Side-chain replacements in a minibinder against acyl carrier protein

The target is acyl carrier protein from an Anaerolineae bacterium.

Target sequence: MHISVPTTPFSLNQIVLWLTKVIAKEQQVAFSQIDSEAPFAELGLDSMSAVTLSGDLGTALNIELPPTLFWDCPNIVALARYLSEAVGVRTLQPH

Starting binder sequence: SNYNRRYLRQLREDLARLKRALVEGKDIIKKLERKIRRAEEAGESEEVIAEIKAKKAEKDKAYEHMKEDIAAAKEAVAEQERIVAEEEAAQ

Predicted structure:
Amino acid sequence: MHISVPTTPFSLNQIVLWLTKVIAKEQQVAFSQIDSEAPFAELGLDSMSAVTLSGDLGTALNIELPPTLFWDCPNIVALARYLSEAVGVRTLQPH
Amino acid sequence: SNYNRRYLRQLREDLARLKRALVEGKDIIKKLERKIRRAEEAGESEEVIAEIKAKKAEKDKAYEHMKEDIAAAKEAVAEQERIVAEEEAAQ
């Protein structure tokens, strides 16, 4: 699955929104049907998709992500927090 | 040390999760194989059958990648086991 990353720095809420779009596309459901606080299993994400998507996210963000990512981060909000720190460490900021 | 044993425990838990995911993945693939057979027996169009086969091929590829992740996790466990054993032998 190809995942596009916005070119601008984005807040935690923007990461949540972005991940919600990624998950909605993966599950082929409307964006409005995704509860960002629901466990991924309730959103229909199976284990193979979870492992595959962790790799796809790592590729899109140009960082290494563990294949257990979707167990370590049980919902979209938790994952957004994790990615915010991981991307924040790698952002190009003066000083 | 307590840190090294905790890390080893975490690595073993990660490996166990990946192994369970592999088993679940095999069940998904078996379901897709049955769906293909049912579609063929029902005389579904070649387009419908090709879509199911493409989904199965995607899952087959993910399954092989998960086996690679498991192999890497096994190596990480083995390395950490060596570290813990050396630490305990030095005490």

All structures and binding outcomes described here are computed, and none has been measured.

What does p.Arg17Lys + p.Ala21Gly, in the binder's first helix, do to the starting design? Computed binding goes up, and this becomes the running best. Lys17 keeps arginine's contact with target Trp71, reaches Thr68 and forms a salt bridge with Asp72. Where alanine rested against target Ser47, the Gly21 backbone now makes a hydrogen bond. Binder Ala62 also gains contact with target Met48, and binder Met66 with Ser47. Losing a methyl group may let the helices settle closer, though neither replacement can be credited alone.

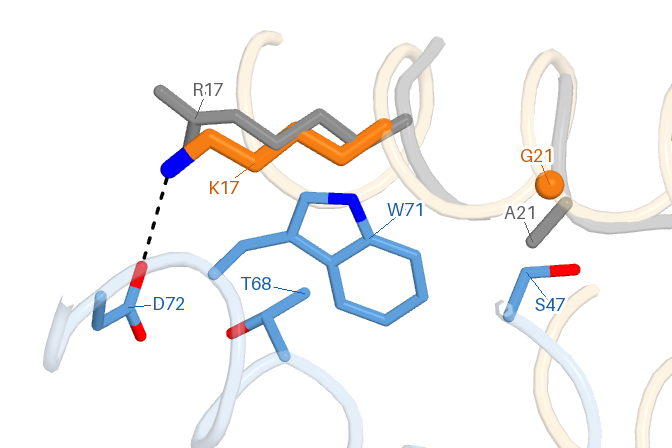
The p.Arg17Lys + p.Ala21Gly sites, with old side chains in gray, new in orange, and target Ser47, Thr68, Trp71 and Asp72 in blue. In every panel, a dashed line is a polar contact in that particular model; the description keeps to bonds found in a majority of the models.

How does p.Ala62Lys, in the second helix, fare? The design is predicted to bind far more weakly, so the running best stands. Ala62 lies against target Met48, and with lysine there the binder cannot be placed reliably. A long, charged side chain probably fits poorly where a methyl group meets a nonpolar neighbour.

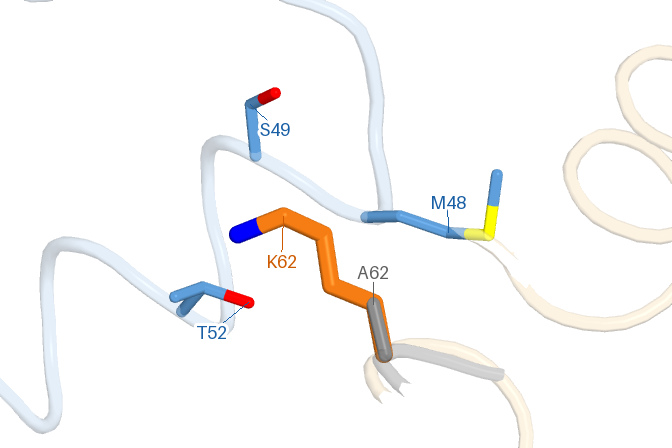
The p.Ala62Lys variant laid onto the earlier pose, with target Met48, Ser49 and Thr52.

What follows from p.Ile29Leu in the first helix? The modelled interaction gets stronger, and Leu29 is carried forward. Neither residue makes steady contact with the target at this step, so the contacts do not explain the gain. Leucine generally suits a helix better than isoleucine, which branches next to the backbone, and that may contribute.

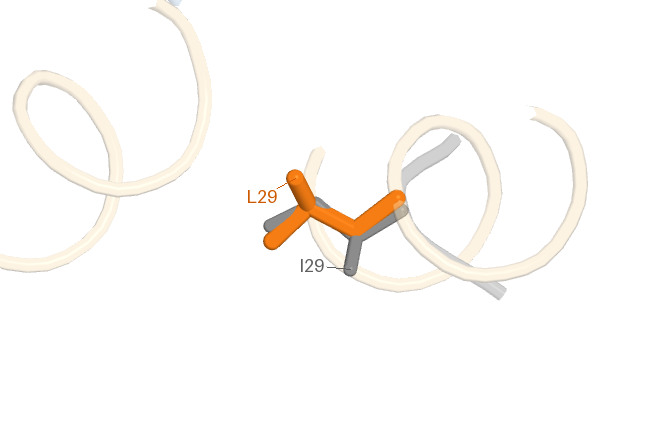
The p.Ile29Leu site, with no target residue near enough to be drawn.

How does the first helix take p.Leu18Phe + p.Glu24Lys? Computed binding drops sharply, and both are discarded. In the running best, Leu18 sits against target Pro67 and Thr68, while Glu24 hydrogen-bonds to target Ser47, including its backbone. The variant has no dependable placement. Phenylalanine may be too bulky for that loop, and lysine cannot accept hydrogen bonds as glutamate does, but their effects are not separated here.

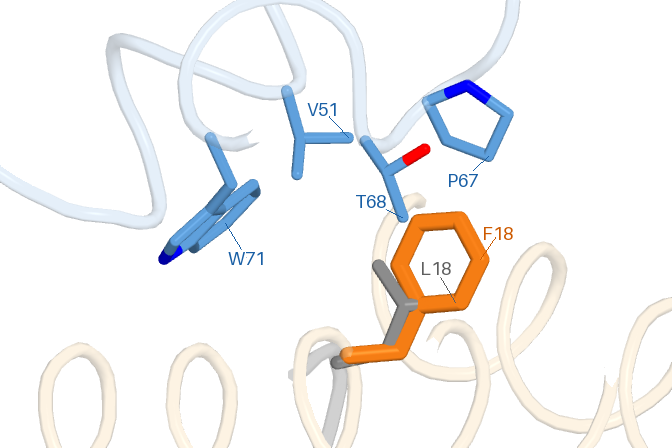
The p.Leu18Phe replacement overlaid on the earlier pose, beside target Val51, Pro67, Thr68 and Trp71.

What happens with p.Met66Ile + p.Asp69Met in the second helix? The design is predicted to bind much worse and is set aside. Binder Met66 spans target Ser47, Met48 and Val51, and binder Asp69 meets target Pro67; after the change, the arrangement is uncertain. Shorter, branched isoleucine may lack methionine's flexible reach, although position 69 could also be responsible.

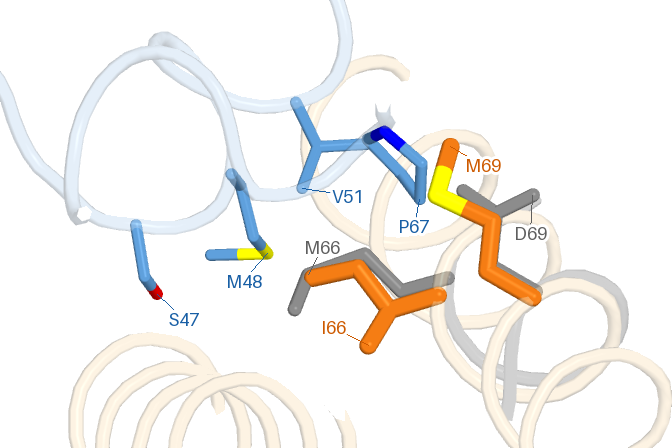
The p.Met66Ile + p.Asp69Met sites with target Ser47, Met48, Val51 and Pro67.

What is the effect of p.Gly21Arg + p.Glu24Gln? The modelled interaction gets far weaker, and neither is kept. Both original first-helix residues hydrogen-bond to target Ser47, and no trustworthy complex emerges once they are replaced. Arginine plausibly obstructs the close backbone approach that glycine allows, while glutamine removes a charge that may strengthen the bonding at position 24.

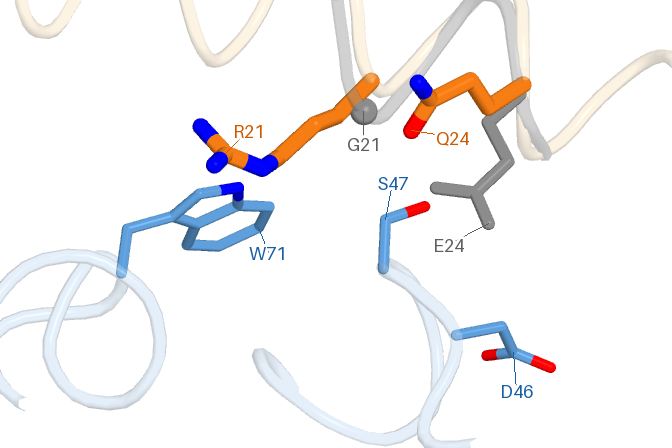
The p.Gly21Arg + p.Glu24Gln variant on the earlier pose, with target Asp46, Ser47 and Trp71.

Where does p.Lys17Ile + p.Met66Thr, one replacement in each helix, lead? Computed binding goes down steeply, leaving the running best unchanged. The new contacts cannot be read with confidence. Isoleucine cannot reproduce lysine's salt bridge to target Asp72, and threonine offers less nonpolar surface to target Met48 and Val51, so either replacement could account for the loss.

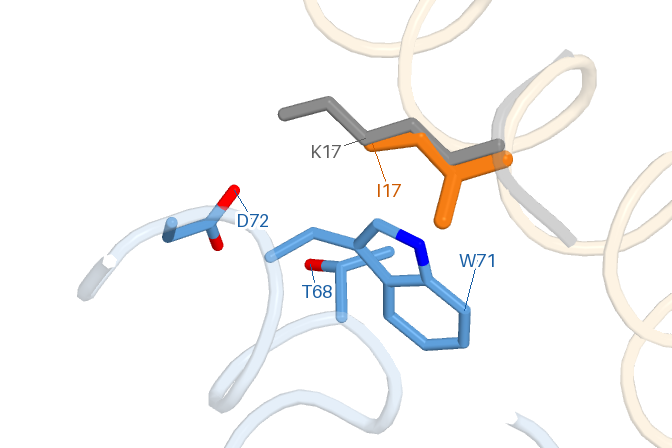
The p.Lys17Ile replacement superimposed on the earlier pose, near target Thr68, Trp71 and Asp72.

How does the design respond to p.Gly21Gln + p.Lys59Leu? It is predicted to bind much more weakly, and the pair is dropped. Lys59, in the binder's second helix, forms a salt bridge with target Asp46, lies along Met48 and hydrogen-bonds to Ser49. Leucine could supply only the nonpolar part of that, and glutamine at 21 may crowd target Ser47. The variant's position on the target is unresolved.

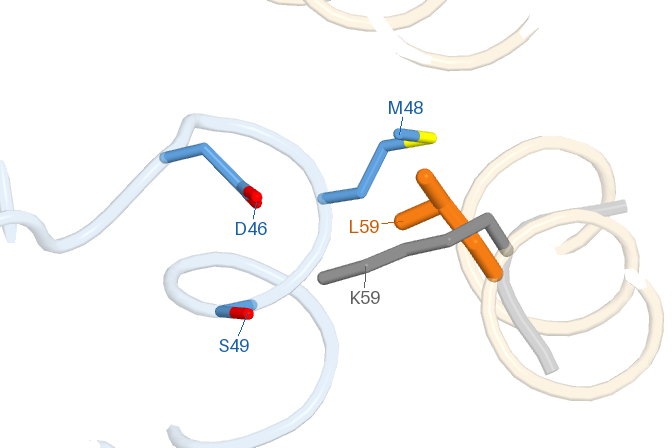
The p.Lys59Leu replacement on the earlier pose, with target Asp46, Met48 and Ser49.

What comes of p.Asp14His + p.Gly21Gln in the first helix? Computed binding falls a long way, and the running best stays. Binder Asp14 touches target Thr68 and sits near the like-charged Asp72, so removing its charge might seem helpful, yet no reliable binding arrangement results. Gln21 is shared with the previous step, which casts suspicion on it without clearing histidine.

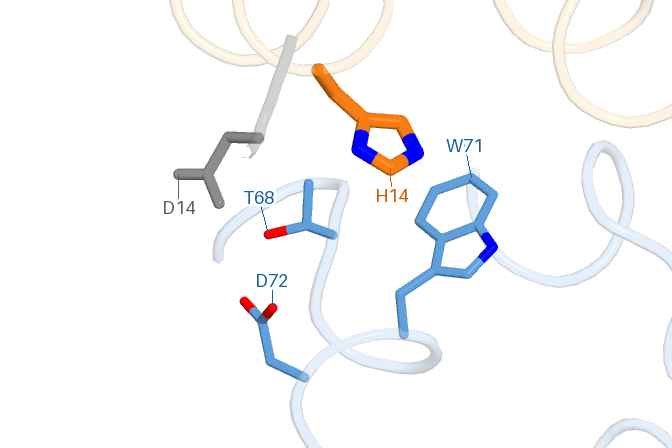
The p.Asp14His site with target Thr68, Trp71 and Asp72.

What does p.Lys59Trp + p.His65Phe do in the second helix? The modelled interaction weakens greatly, and neither replacement is retained. Binder His65 has no steady target contact, whereas Lys59 engages target Asp46, Met48 and Ser49. The variant's contacts are uncertain, but trading that positive charge for a bulky ring seems the likelier cause.

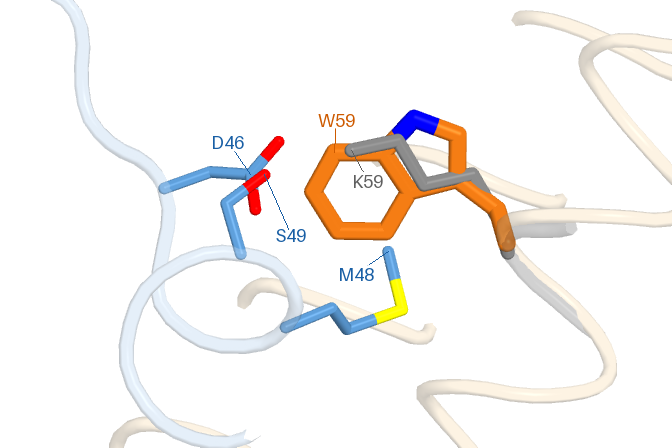
The p.Lys59Trp replacement laid over the earlier pose, beside target Asp46, Met48 and Ser49.

How about p.Lys59Tyr + p.Tyr63Val, a turn apart on that helix? This design is predicted to bind far worse and is discarded. Both original residues rest against target Met48, and the variant finds no convincing fit. Tyrosine cannot form the salt bridge to target Asp46, and valine may fall short of Met48. The losses so far suggest a need for lysine at 59, though each involves a second replacement.

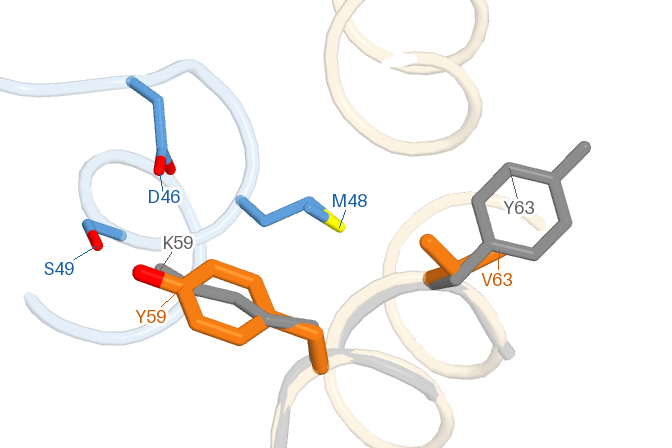
The p.Lys59Tyr + p.Tyr63Val variant on the earlier pose, with target Asp46, Met48 and Ser49.

What results from p.Glu24Tyr + p.Lys53Arg? Computed binding goes down heavily, so the running best holds. Binder position 53, in the second helix, has no steady target contact beforehand and keeps its charge. The variant cannot be positioned with confidence, but losing glutamate's hydrogen bonds to target Ser47 is the more plausible explanation.

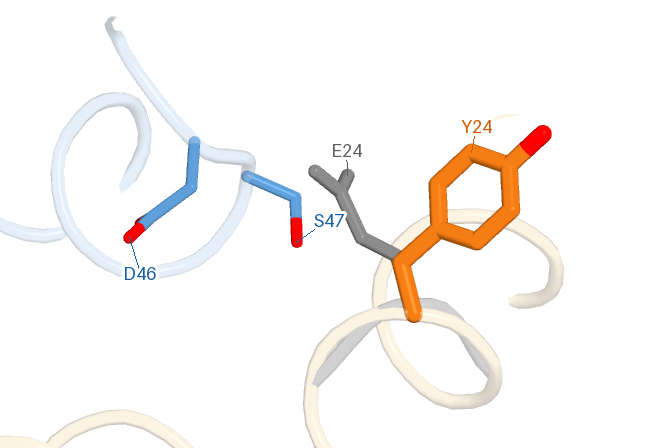
The p.Glu24Tyr replacement overlaid on the earlier pose, near target Asp46 and Ser47.

How does p.Lys17Arg + p.Asp69Tyr compare with the running best? It is predicted to bind more weakly and is not kept. Tyr69 adds target Val51 to the existing Pro67 contact. Arg17 holds the salt bridge to target Asp72 but loses touch with Thr68 and Trp71. Binder Leu18 also parts from target Thr68, and binder Glu24 loses its bond to the Ser47 backbone. These losses along the first helix appear to outweigh the added contact.

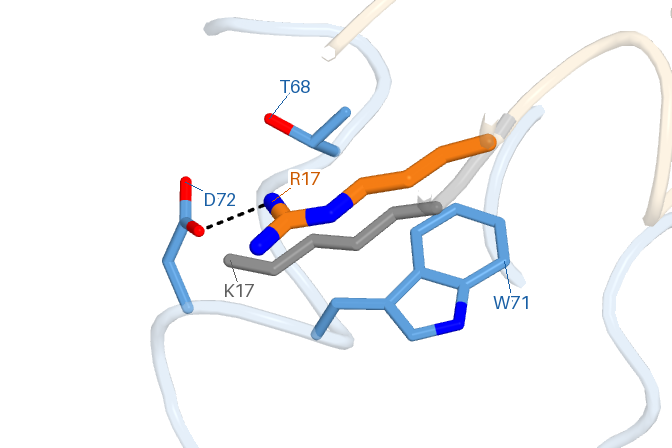
The p.Lys17Arg site with target Thr68, Trp71 and Asp72.

What does p.Glu24Asp do by itself? The modelled interaction gets weaker, and glutamate stays. Aspartate has the same charge but is one methylene group shorter, and it only grazes target Ser47, where glutamate made hydrogen bonds. Reach therefore seems to matter at this first-helix position.

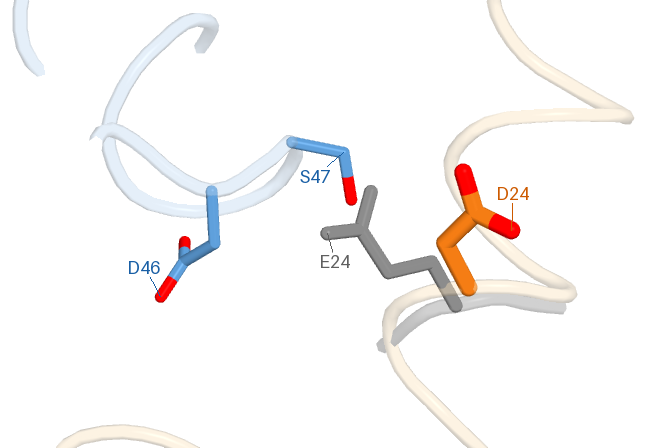
The p.Glu24Asp site beside target Asp46 and Ser47.

And p.Glu24Lys by itself? Computed binding falls sharply, and the replacement is rejected. Lysine merely brushes target Ser47, and the hydrogen bonds are gone. It has length but no side-chain acceptor, so together with the aspartate result this suggests that the running best benefits from an acceptor long enough to reach Ser47. It also means that the earlier paired loss need not be due to Phe18.

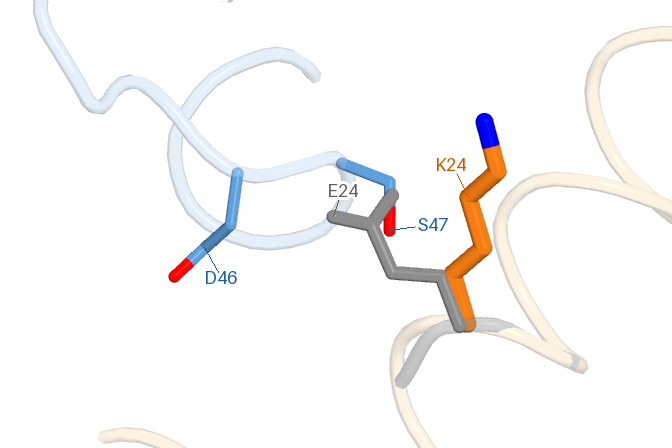
The p.Glu24Lys site beside target Asp46 and Ser47.

What is the result of p.Asp14Asn? The design is predicted to bind much worse, so Asp14 remains. Asparagine is similar in size and might be expected to keep the contact with target Thr68 while easing repulsion from Asp72, yet the complex becomes uncertain. The contacts do not explain this. One possibility is that aspartate helps position the binder's own Lys17, a helical turn away.

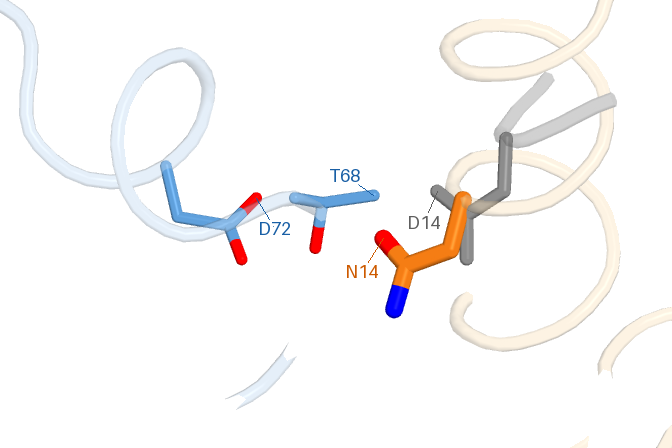
The p.Asp14Asn site with target Thr68 and Asp72.

How does p.Lys19Glu + p.Asp69His turn out? The design is predicted to bind more tightly, and both replacements join the running best. In the second helix, His69 touches target Val51 as well as Pro67, whereas aspartate met only Pro67. A ring may suit this nonpolar patch better than a short acid. Binder position 19, in the first helix, has no steady target contact before or after, but its charge reversal could still contribute.

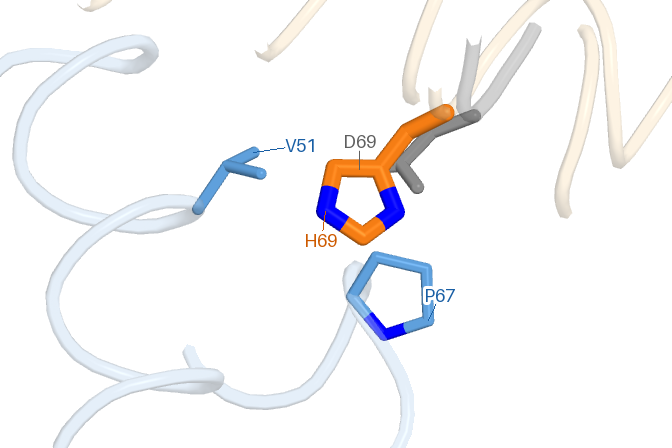
The p.Asp69His site with target Val51 and Pro67.

What changes with p.Leu18Asn? The modelled interaction becomes much weaker, and leucine is retained. Leu18 nestles against Pro67 and Thr68 in a target loop, while the asparagine variant has no well-defined placement. A smaller, polar amide probably covers the proline ring poorly and is costly to shield from water.

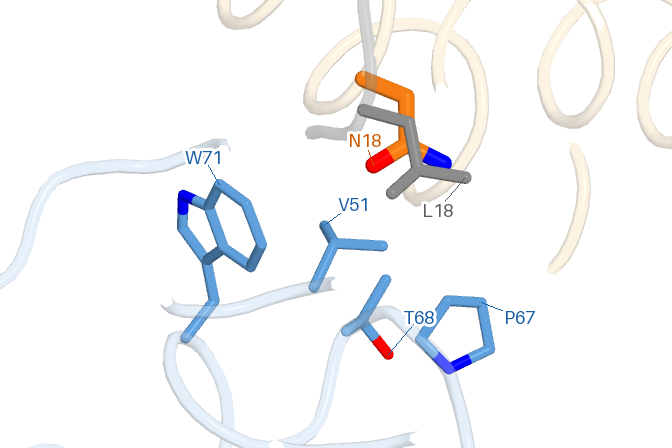
The p.Leu18Asn variant on the earlier pose, with target Val51, Pro67, Thr68 and Trp71.

What does p.Gly25Ala do in the first helix? Computed binding goes up, and Ala25 is carried forward. Glycine only skimmed target Ser47 and Met48, whereas alanine sits against Met48. Its methyl group probably fills a small gap, and alanine's greater preference for helices may help too.

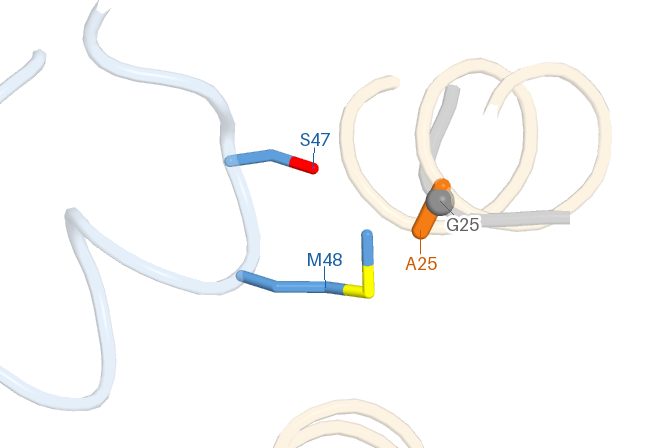
The p.Gly25Ala site with target Ser47 and Met48.

Which design is best overall? It carries p.Arg17Lys + p.Lys19Glu + p.Ala21Gly + p.Gly25Ala + p.Ile29Leu + p.Asp69His, and is predicted to bind far better than the starting design, with a confidently modelled interface.

Final binder sequence: SNYNRRYLRQLREDLAKLERGLVEAKDILKKLERKIRRAEEAGESEEVIAEIKAKKAEKDKAYEHMKEHIAAAKEAVAEQERIVAEEEAAQ

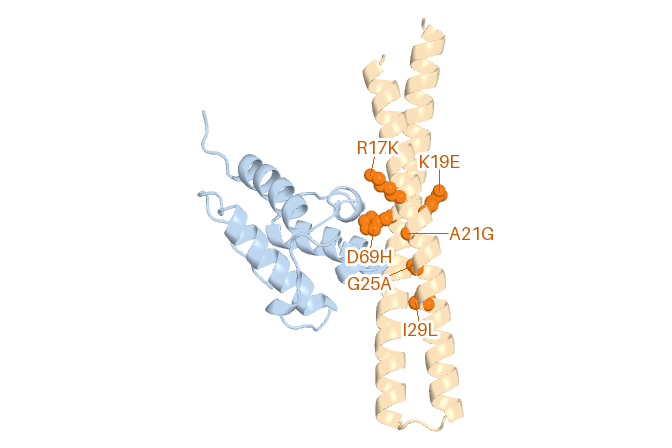
The whole final complex, with the target in pale blue, the binder in pale orange and side chains that differ from the start as orange spheres.

What does this target want from a binder? The predictions favor a close, largely nonpolar surround for target Met48, supplied in the final design by binder Ala25, Ile28, Leu29, Ala62 and Met66, along with Lys59. They favor small residues where the binder comes closest: alanine at 25 and 62, and glycine at 21, whose backbone bonds to target Ser47. Binder Leu18 covers target Pro67 and Thr68, while binder His69 spans target Val51 and Pro67. Two binder lysines pair charge with side-chain packing, Lys17 at target Asp72, Thr68 and Trp71, and Lys59 at target Asp46 and Met48.

The predictions also favor keeping binder Asp14, despite the nearby like charge, and Glu24, although its hydrogen bonds to target Ser47 are not among the final design's contacts. Single replacements argue against lysine at 62, asparagine at 14 or 18, and aspartate or lysine at 24. Paired replacements argue, less certainly, against large side chains at 21, giving up either interface lysine, and short, branched residues in place of Met66.